# Designing a minibinder for 5-carboxymethyl-2-hydroxymuconate isomerase

How does a small helical protein grip a surface of strands and loops, where nonpolar side chains lie among acidic ones and exposed backbone? It must cover the greasy patches while compensating any polar group that it strips of water. That is the problem at this site on 5-carboxymethyl-2-hydroxymuconate isomerase from Gammaproteobacteria. All structures and binding outcomes here are computer predictions, not measurements.

Target sequence: MPHLTIQVTPNVSIAHEESFLKVLNKVLWDSGHFGKATDIKARIIPVETFLVGVEDDEQANGFVYAHLKIMSGRDILIRNQLAEQLVATIEQTLGAEQSGRASLQVCVEVEEISAVYHKKMLNS

Starting binder, 70 residues: DSAGYSDAYYFYQLAGNRLLYLYVLSLMRKKGLSAKDAYNRAAENGGVPIYEGDDDEEIRRLLEEVARLQ

Each mutant is made from, and compared with, the working design, meaning the best binder so far.

## S26Y

Binder Ser26, in helix 2, hydrogen-bonds to target Gln59. Is the S26Y mutant a stronger or weaker predicted binder than the working design?

Prediction: Far weaker. No reliable bound structure emerges. In this design, a bulky ring may not make up for the serine's hydrogen bond.

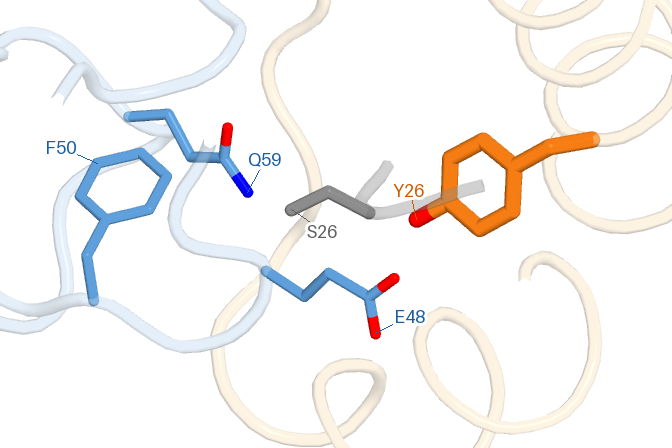
S26Y overlaid on the earlier pose, with the old side chain gray, the new one orange, and target Glu48, Phe50 and Gln59 blue. The close-ups each come from a single predicted structure, whose polar contacts are dashed; only those that persist from model to model count as bonds in the text.

## Y23L/R41Y

Binder Tyr23, in helix 2, rests against target Pro10, Asn11 and Gln59, while Arg41, in helix 3, forms a salt bridge with target Glu58. Does modelled binding survive Y23L/R41Y intact?

Prediction: No, it weakens greatly. The binder's placement becomes uncertain. Losing the ring at 23, the charge at 41 or both could be responsible.

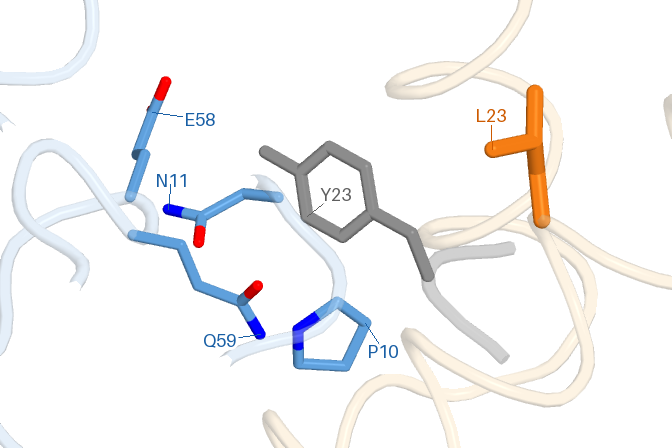
Y23L overlaid on the earlier pose, near target Pro10, Asn11, Glu58 and Gln59.

## G16N

Binder Gly16, in helix 1, has no lasting target contact. With G16N, is the binder expected to become less sticky?

Prediction: Yes, far less sticky. The complex is poorly defined, and contacts do not explain why. The fold may need a backbone shape that glycine adopts more easily.

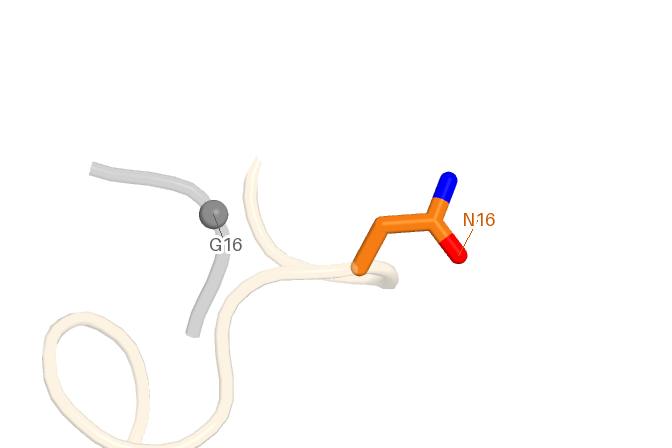
G16N overlaid on the earlier pose, with no target residue close enough to draw.

## L19F/S26R

In binder helix 2, Leu19 nestles against target Val8, Ile14 and Pro46, and Ser26 hydrogen-bonds to target Gln59. Does L19F/S26R leave predicted binding better or worse?

Prediction: Worse. There is no dependable binding geometry. Either larger side chain might crowd the interface.

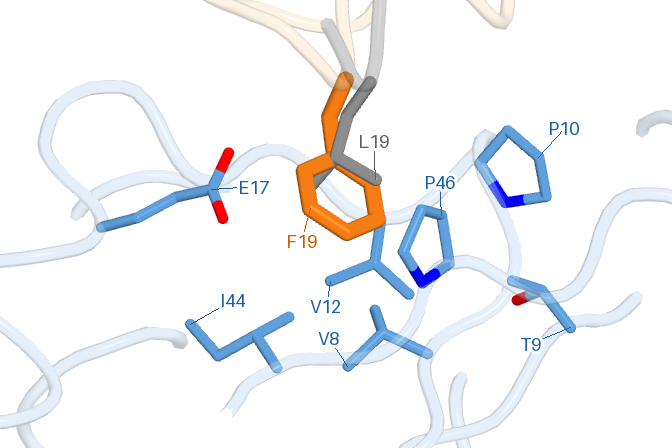
L19F among target Val8, Pro10, Ile44 and Pro46.

## L19K

This mutation changes only binder Leu19, which covers nonpolar target Val8, Ile14 and Pro46. Were the binder to carry L19K, how would it fare?

Prediction: Likely far worse than the working design. It finds no convincing position, probably because burying a charge among hydrocarbon side chains is costly.

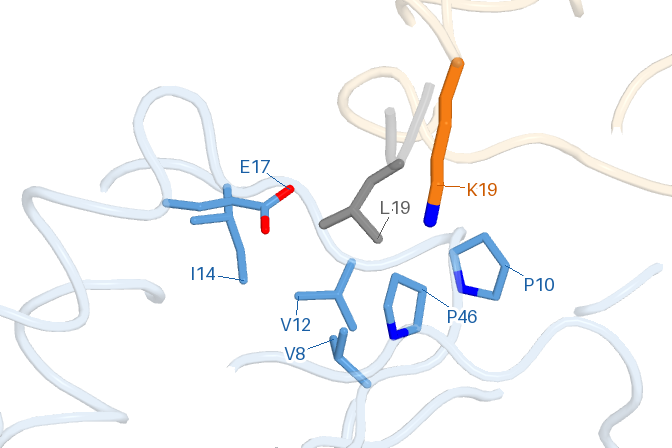
L19K overlaid on the earlier pose, near target Val8, Pro10, Ile14 and Pro46.

## R18N

Binder Arg18, in helix 2, lies against target Glu17 and Pro46, forming a salt bridge with the glutamate and a hydrogen bond to the target's Ile44 backbone. Is R18N a stronger or weaker predicted binder?

Prediction: Far weaker. The bound arrangement is unclear. Asparagine is short and neutral, so it presumably cannot replace either polar link.

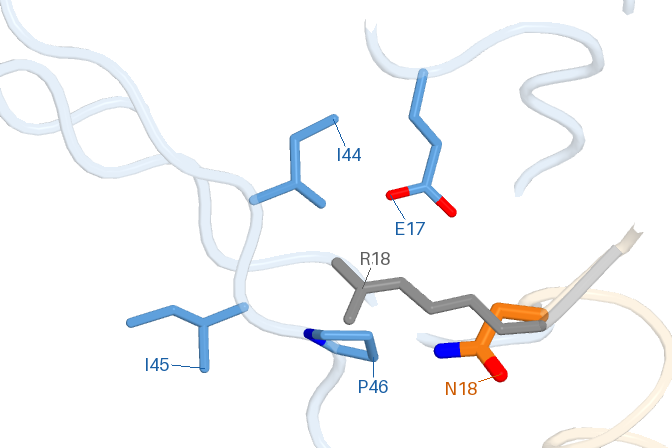
R18N overlaid on the earlier pose, beside target Glu17, Ile44, Ile45 and Pro46.

## L27R/K30T

In binder helix 2, Leu27 grazes target Gln59 and Lys30 leans on it. Does computed binding come through L27R/K30T intact?

Prediction: No, it weakens sharply. No trustworthy complex results. Threonine may lose the lysine's contact or destabilize the helix, but its effect cannot be separated from the arginine's.

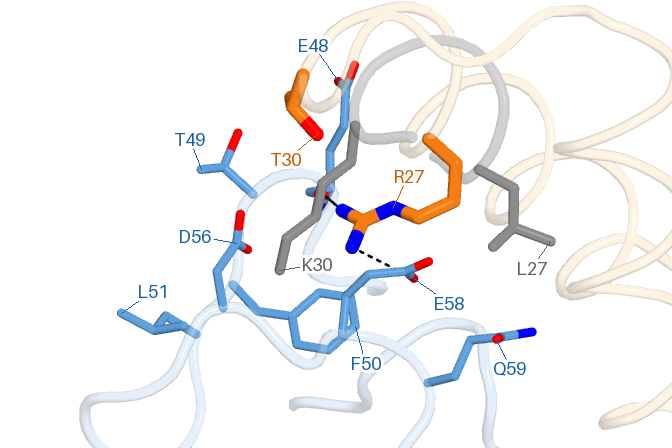
L27R/K30T near target Phe50, Asp56, Glu58 and Gln59.

## F11L

Binder Phe11, in helix 1, makes no consistent contact with the target. With F11L, should we expect a less sticky binder?

Prediction: Yes, much less sticky. The binder cannot be placed reliably. Interface contacts offer no explanation, though the ring may support the binder's own fold.

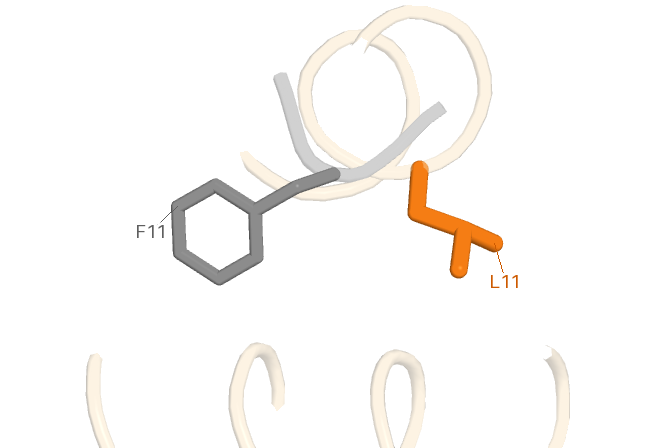
F11L overlaid on the earlier pose, with no target residue in drawing range.

## Y23F

Binder Tyr23 touches target Pro10, Asn11 and Gln59, and phenylalanine removes only its hydroxyl. Does Y23F leave modelled binding better or worse?

Prediction: Far worse. The binding mode is unresolved. The hydroxyl seems to matter, although it has no modelled hydrogen bond to the target. The starting sequence remains the working design.

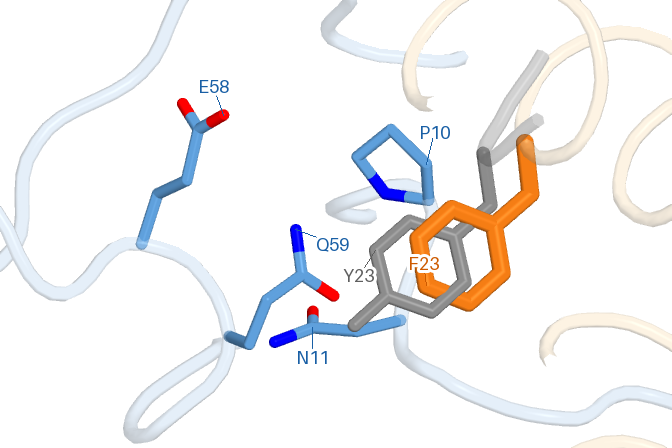
Y23F beside target Pro10, Asn11, Glu58 and Gln59.

## G46H

Binder Gly46, in helix 3, only brushes target Ser13 and Ser99. How would a binder carrying G46H fare?

Prediction: Likely far better than the working design. His46 hydrogen-bonds to the backbone of target Pro10 and sits against target Ser13. Its polar ring probably fills space beside this loop while satisfying a backbone group.

Elsewhere, binder Arg29 gains a hydrogen bond to the target's Glu48 backbone, and binder Lys31 switches its salt bridge from target Asp56 to Glu58. G46H is carried forward.

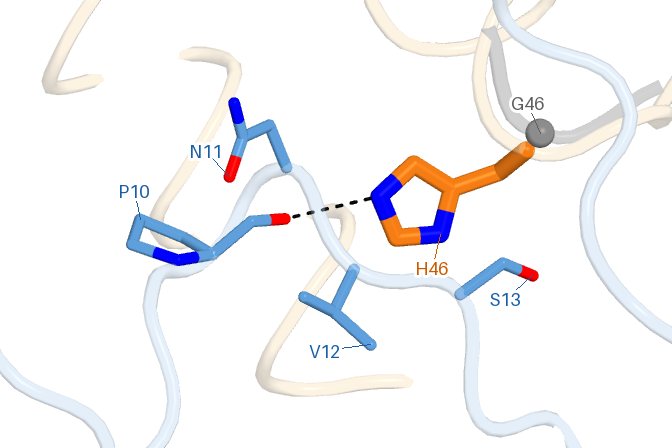
G46H beside target Pro10, Asn11, Val12 and Ser13.

## D7A

Binder Asp7, in helix 1, has no stable target contact. Is the D7A mutant a stronger or weaker predicted binder?

Prediction: Neither, about on par. Ala7 does not engage the target either, which suggests that this charge matters little. The working design is unchanged.

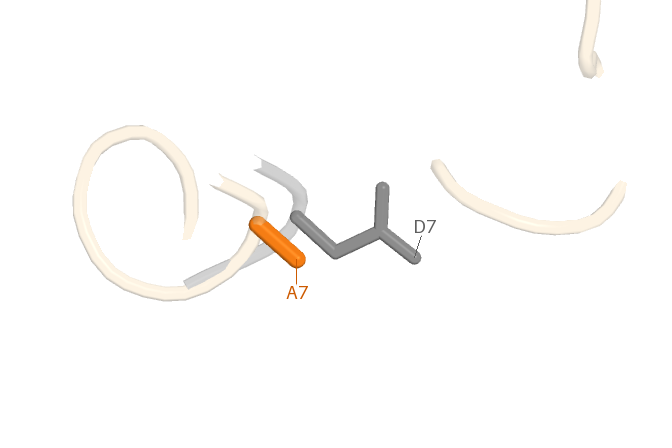
D7A, with no target residue near enough to show.

## D7A/S26Y

In the working design, binder Asp7 has no regular target partner and binder Ser26 just grazes target Phe50. Does predicted binding survive D7A/S26Y intact?

Prediction: Yes, and it improves. Tyr26 packs against target Phe50, although binder Lys31 loses its salt bridge to target Glu58. Since D7A alone is neutral, the aromatic contact probably supplies the gain.

S26Y ranks far worse in the starting design, so context matters: His46 may settle the binder where the ring can meet Phe50. Both mutations are carried forward.

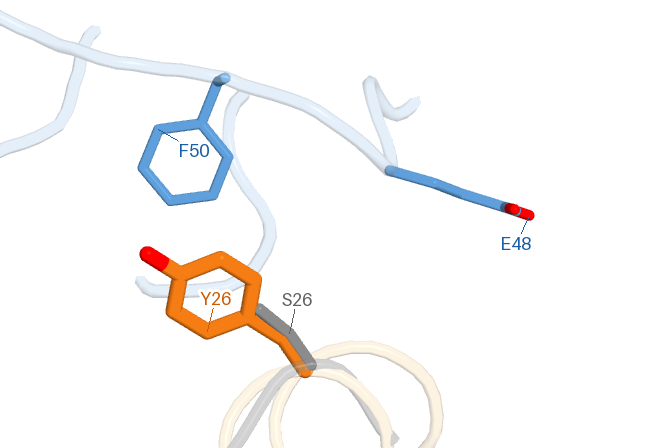
S26Y beside target Glu48 and Phe50.

## N17W

Binder Asn17, in a loop, lightly touches target Ile14 and Ala15. With N17W, is the binder expected to become less sticky?

Prediction: Yes, less sticky. Trp17 finds no steady partner. Binder Ala15 and Gly16 now meet target Ala15, through packing and a backbone hydrogen bond respectively, but binder Arg18 loses its bond to target Ile44, and binder Leu22 leaves target Glu48. The bulky ring may shift the loop at Arg18's expense.

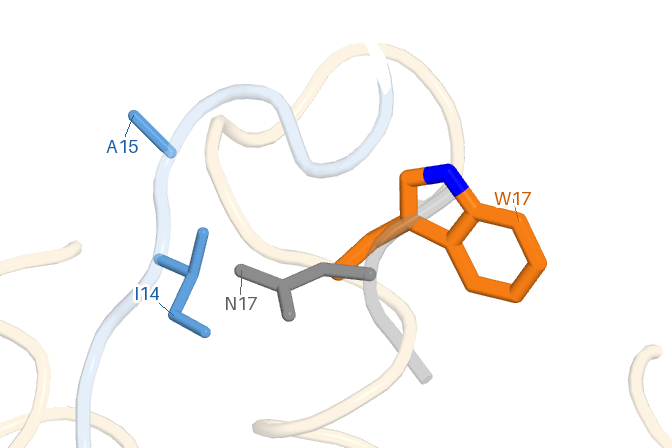
N17W near target Ile14 and Ala15.

## L19F/E44M

Binder Leu19 now contacts target Val8, Pro10, Ile14 and Pro46, while Glu44, in binder helix 3, skims target Ser99 and Gly100. Does L19F/E44M leave computed binding better or worse?

Prediction: Worse. Phe19 keeps the leucine's partners and adds target Thr9, Glu17 and Ile44, while Met44 barely reaches target Ser99. Binder His46 gains target Asn11, and binder Leu22 loses target Glu48. Both mutants containing L19F rank lower, hinting that the ring is too large, but neither isolates it.

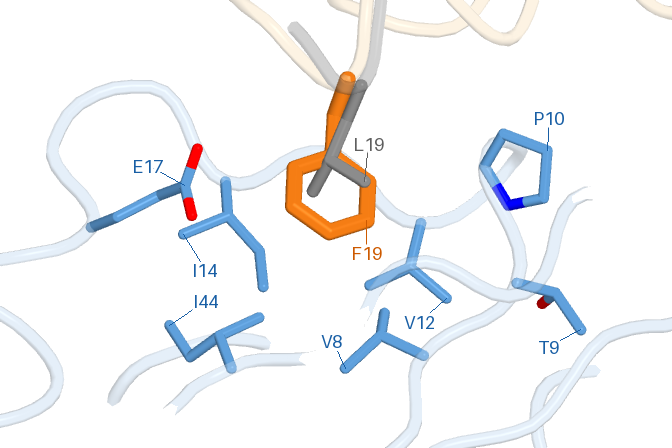
L19F among target Val8, Thr9, Pro10, Ile14, Glu17 and Ile44.

## Y23F in the current working design

Binder Tyr23 now rests on target Pro10 and Asn11. Were this binder to carry Y23F, how would it fare?

Prediction: Likely worse. Phe23 keeps both partners, and binder Asn45 adds packing against target Asn11, so the contacts do not explain the decline. Again, the hydroxyl appears useful.

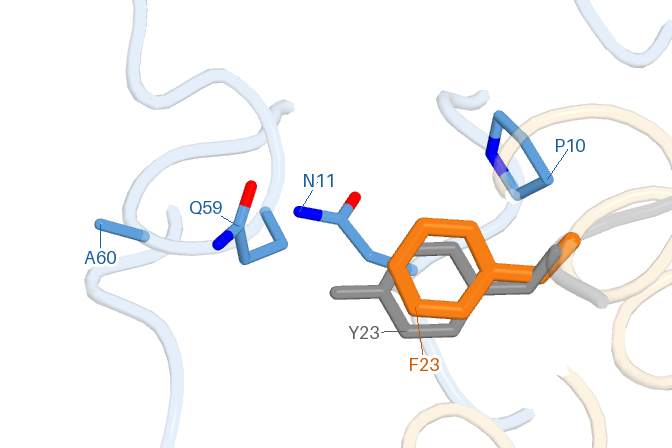
Y23F near target Pro10, Asn11, Gln59 and Ala60.

## L20F

Binder Leu20, in helix 2, has no persistent target contact. Is L20F a stronger or weaker predicted binder?

Prediction: Neither, about equal. Phe20 also stays out of the interface, and the mutation is not kept. Binder Leu22 loses target Glu48 here too, so that loss alone probably costs little.

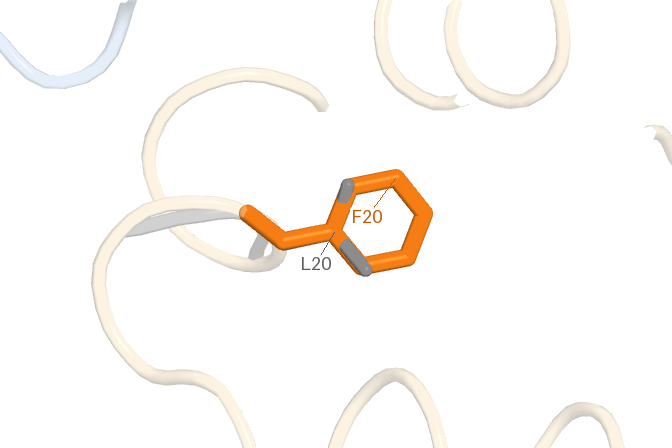
L20F, with no target residue close enough to appear.

## N17L/R18N

Binder Asn17 brushes target Ile14 and Ala15, while binder Arg18 engages target Glu17, Pro46 and the Ile44 backbone. Does modelled binding survive N17L/R18N intact?

Prediction: No, it weakens. Leu17 settles against target Ala15, but Asn18 scarcely reaches target Glu17 and Pro46 and makes neither polar link. Binder Asn45 gains packing on target Asn11 and binder His46 a hydrogen bond to target Ser13, while binder Leu22 loses target Glu48. Given the earlier result for R18N alone, losing arginine is the likelier cause.

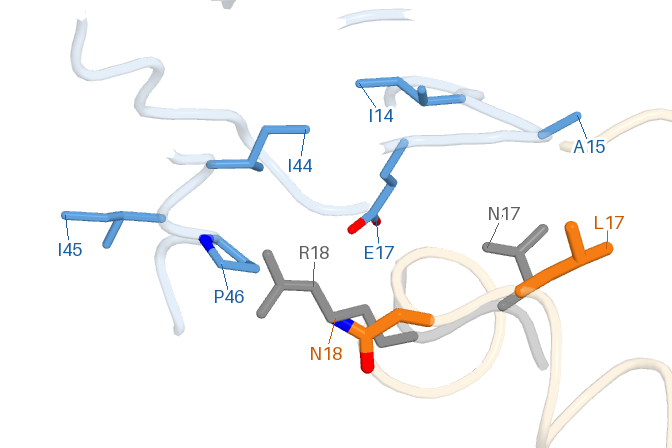
N17L/R18N near target Ile14, Ala15, Glu17, Ile44 and Pro46.

## What this target wants from a binder

The best design carries D7A/S26Y/G46H. It is predicted to bind far better than the start, with a confidently modelled interface.

Final sequence: DSAGYSAAYYFYQLAGNRLLYLYVLYLMRKKGLSAKDAYNRAAENHGVPIYEGDDDEEIRRLLEEVARLQ

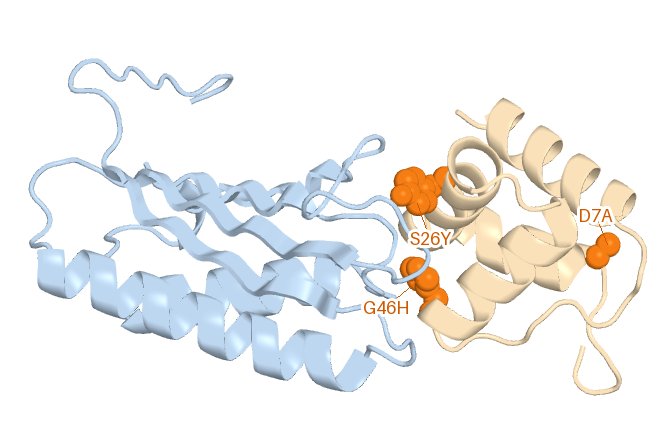
The final complex, with the target pale blue, the binder pale orange and side chains that differ from the start as orange spheres.

The predictions favor an interface built mainly on binder helix 2. Position 18 suits arginine, whose length and charge serve both target Glu17 and the Ile44 backbone. Leucines at 19 and 22 cover the nonpolar patch around target Pro10 and Pro46. Position 23 prefers tyrosine, hydroxyl included, against target Pro10 and Asn11. With His46 present, tyrosine at 26 can meet target Phe50.

They also favor polar groups that reach the target's backbone: binder Arg29 to Glu48, Asn45 to Asn11 and Gly100, and especially His46 to Pro10.

The predictions argue against lysine, and possibly phenylalanine, at binder position 19, a short neutral residue at 18, and tryptophan at 17. They also favor keeping binder Phe11 and Gly16, even though neither steadily touches the target.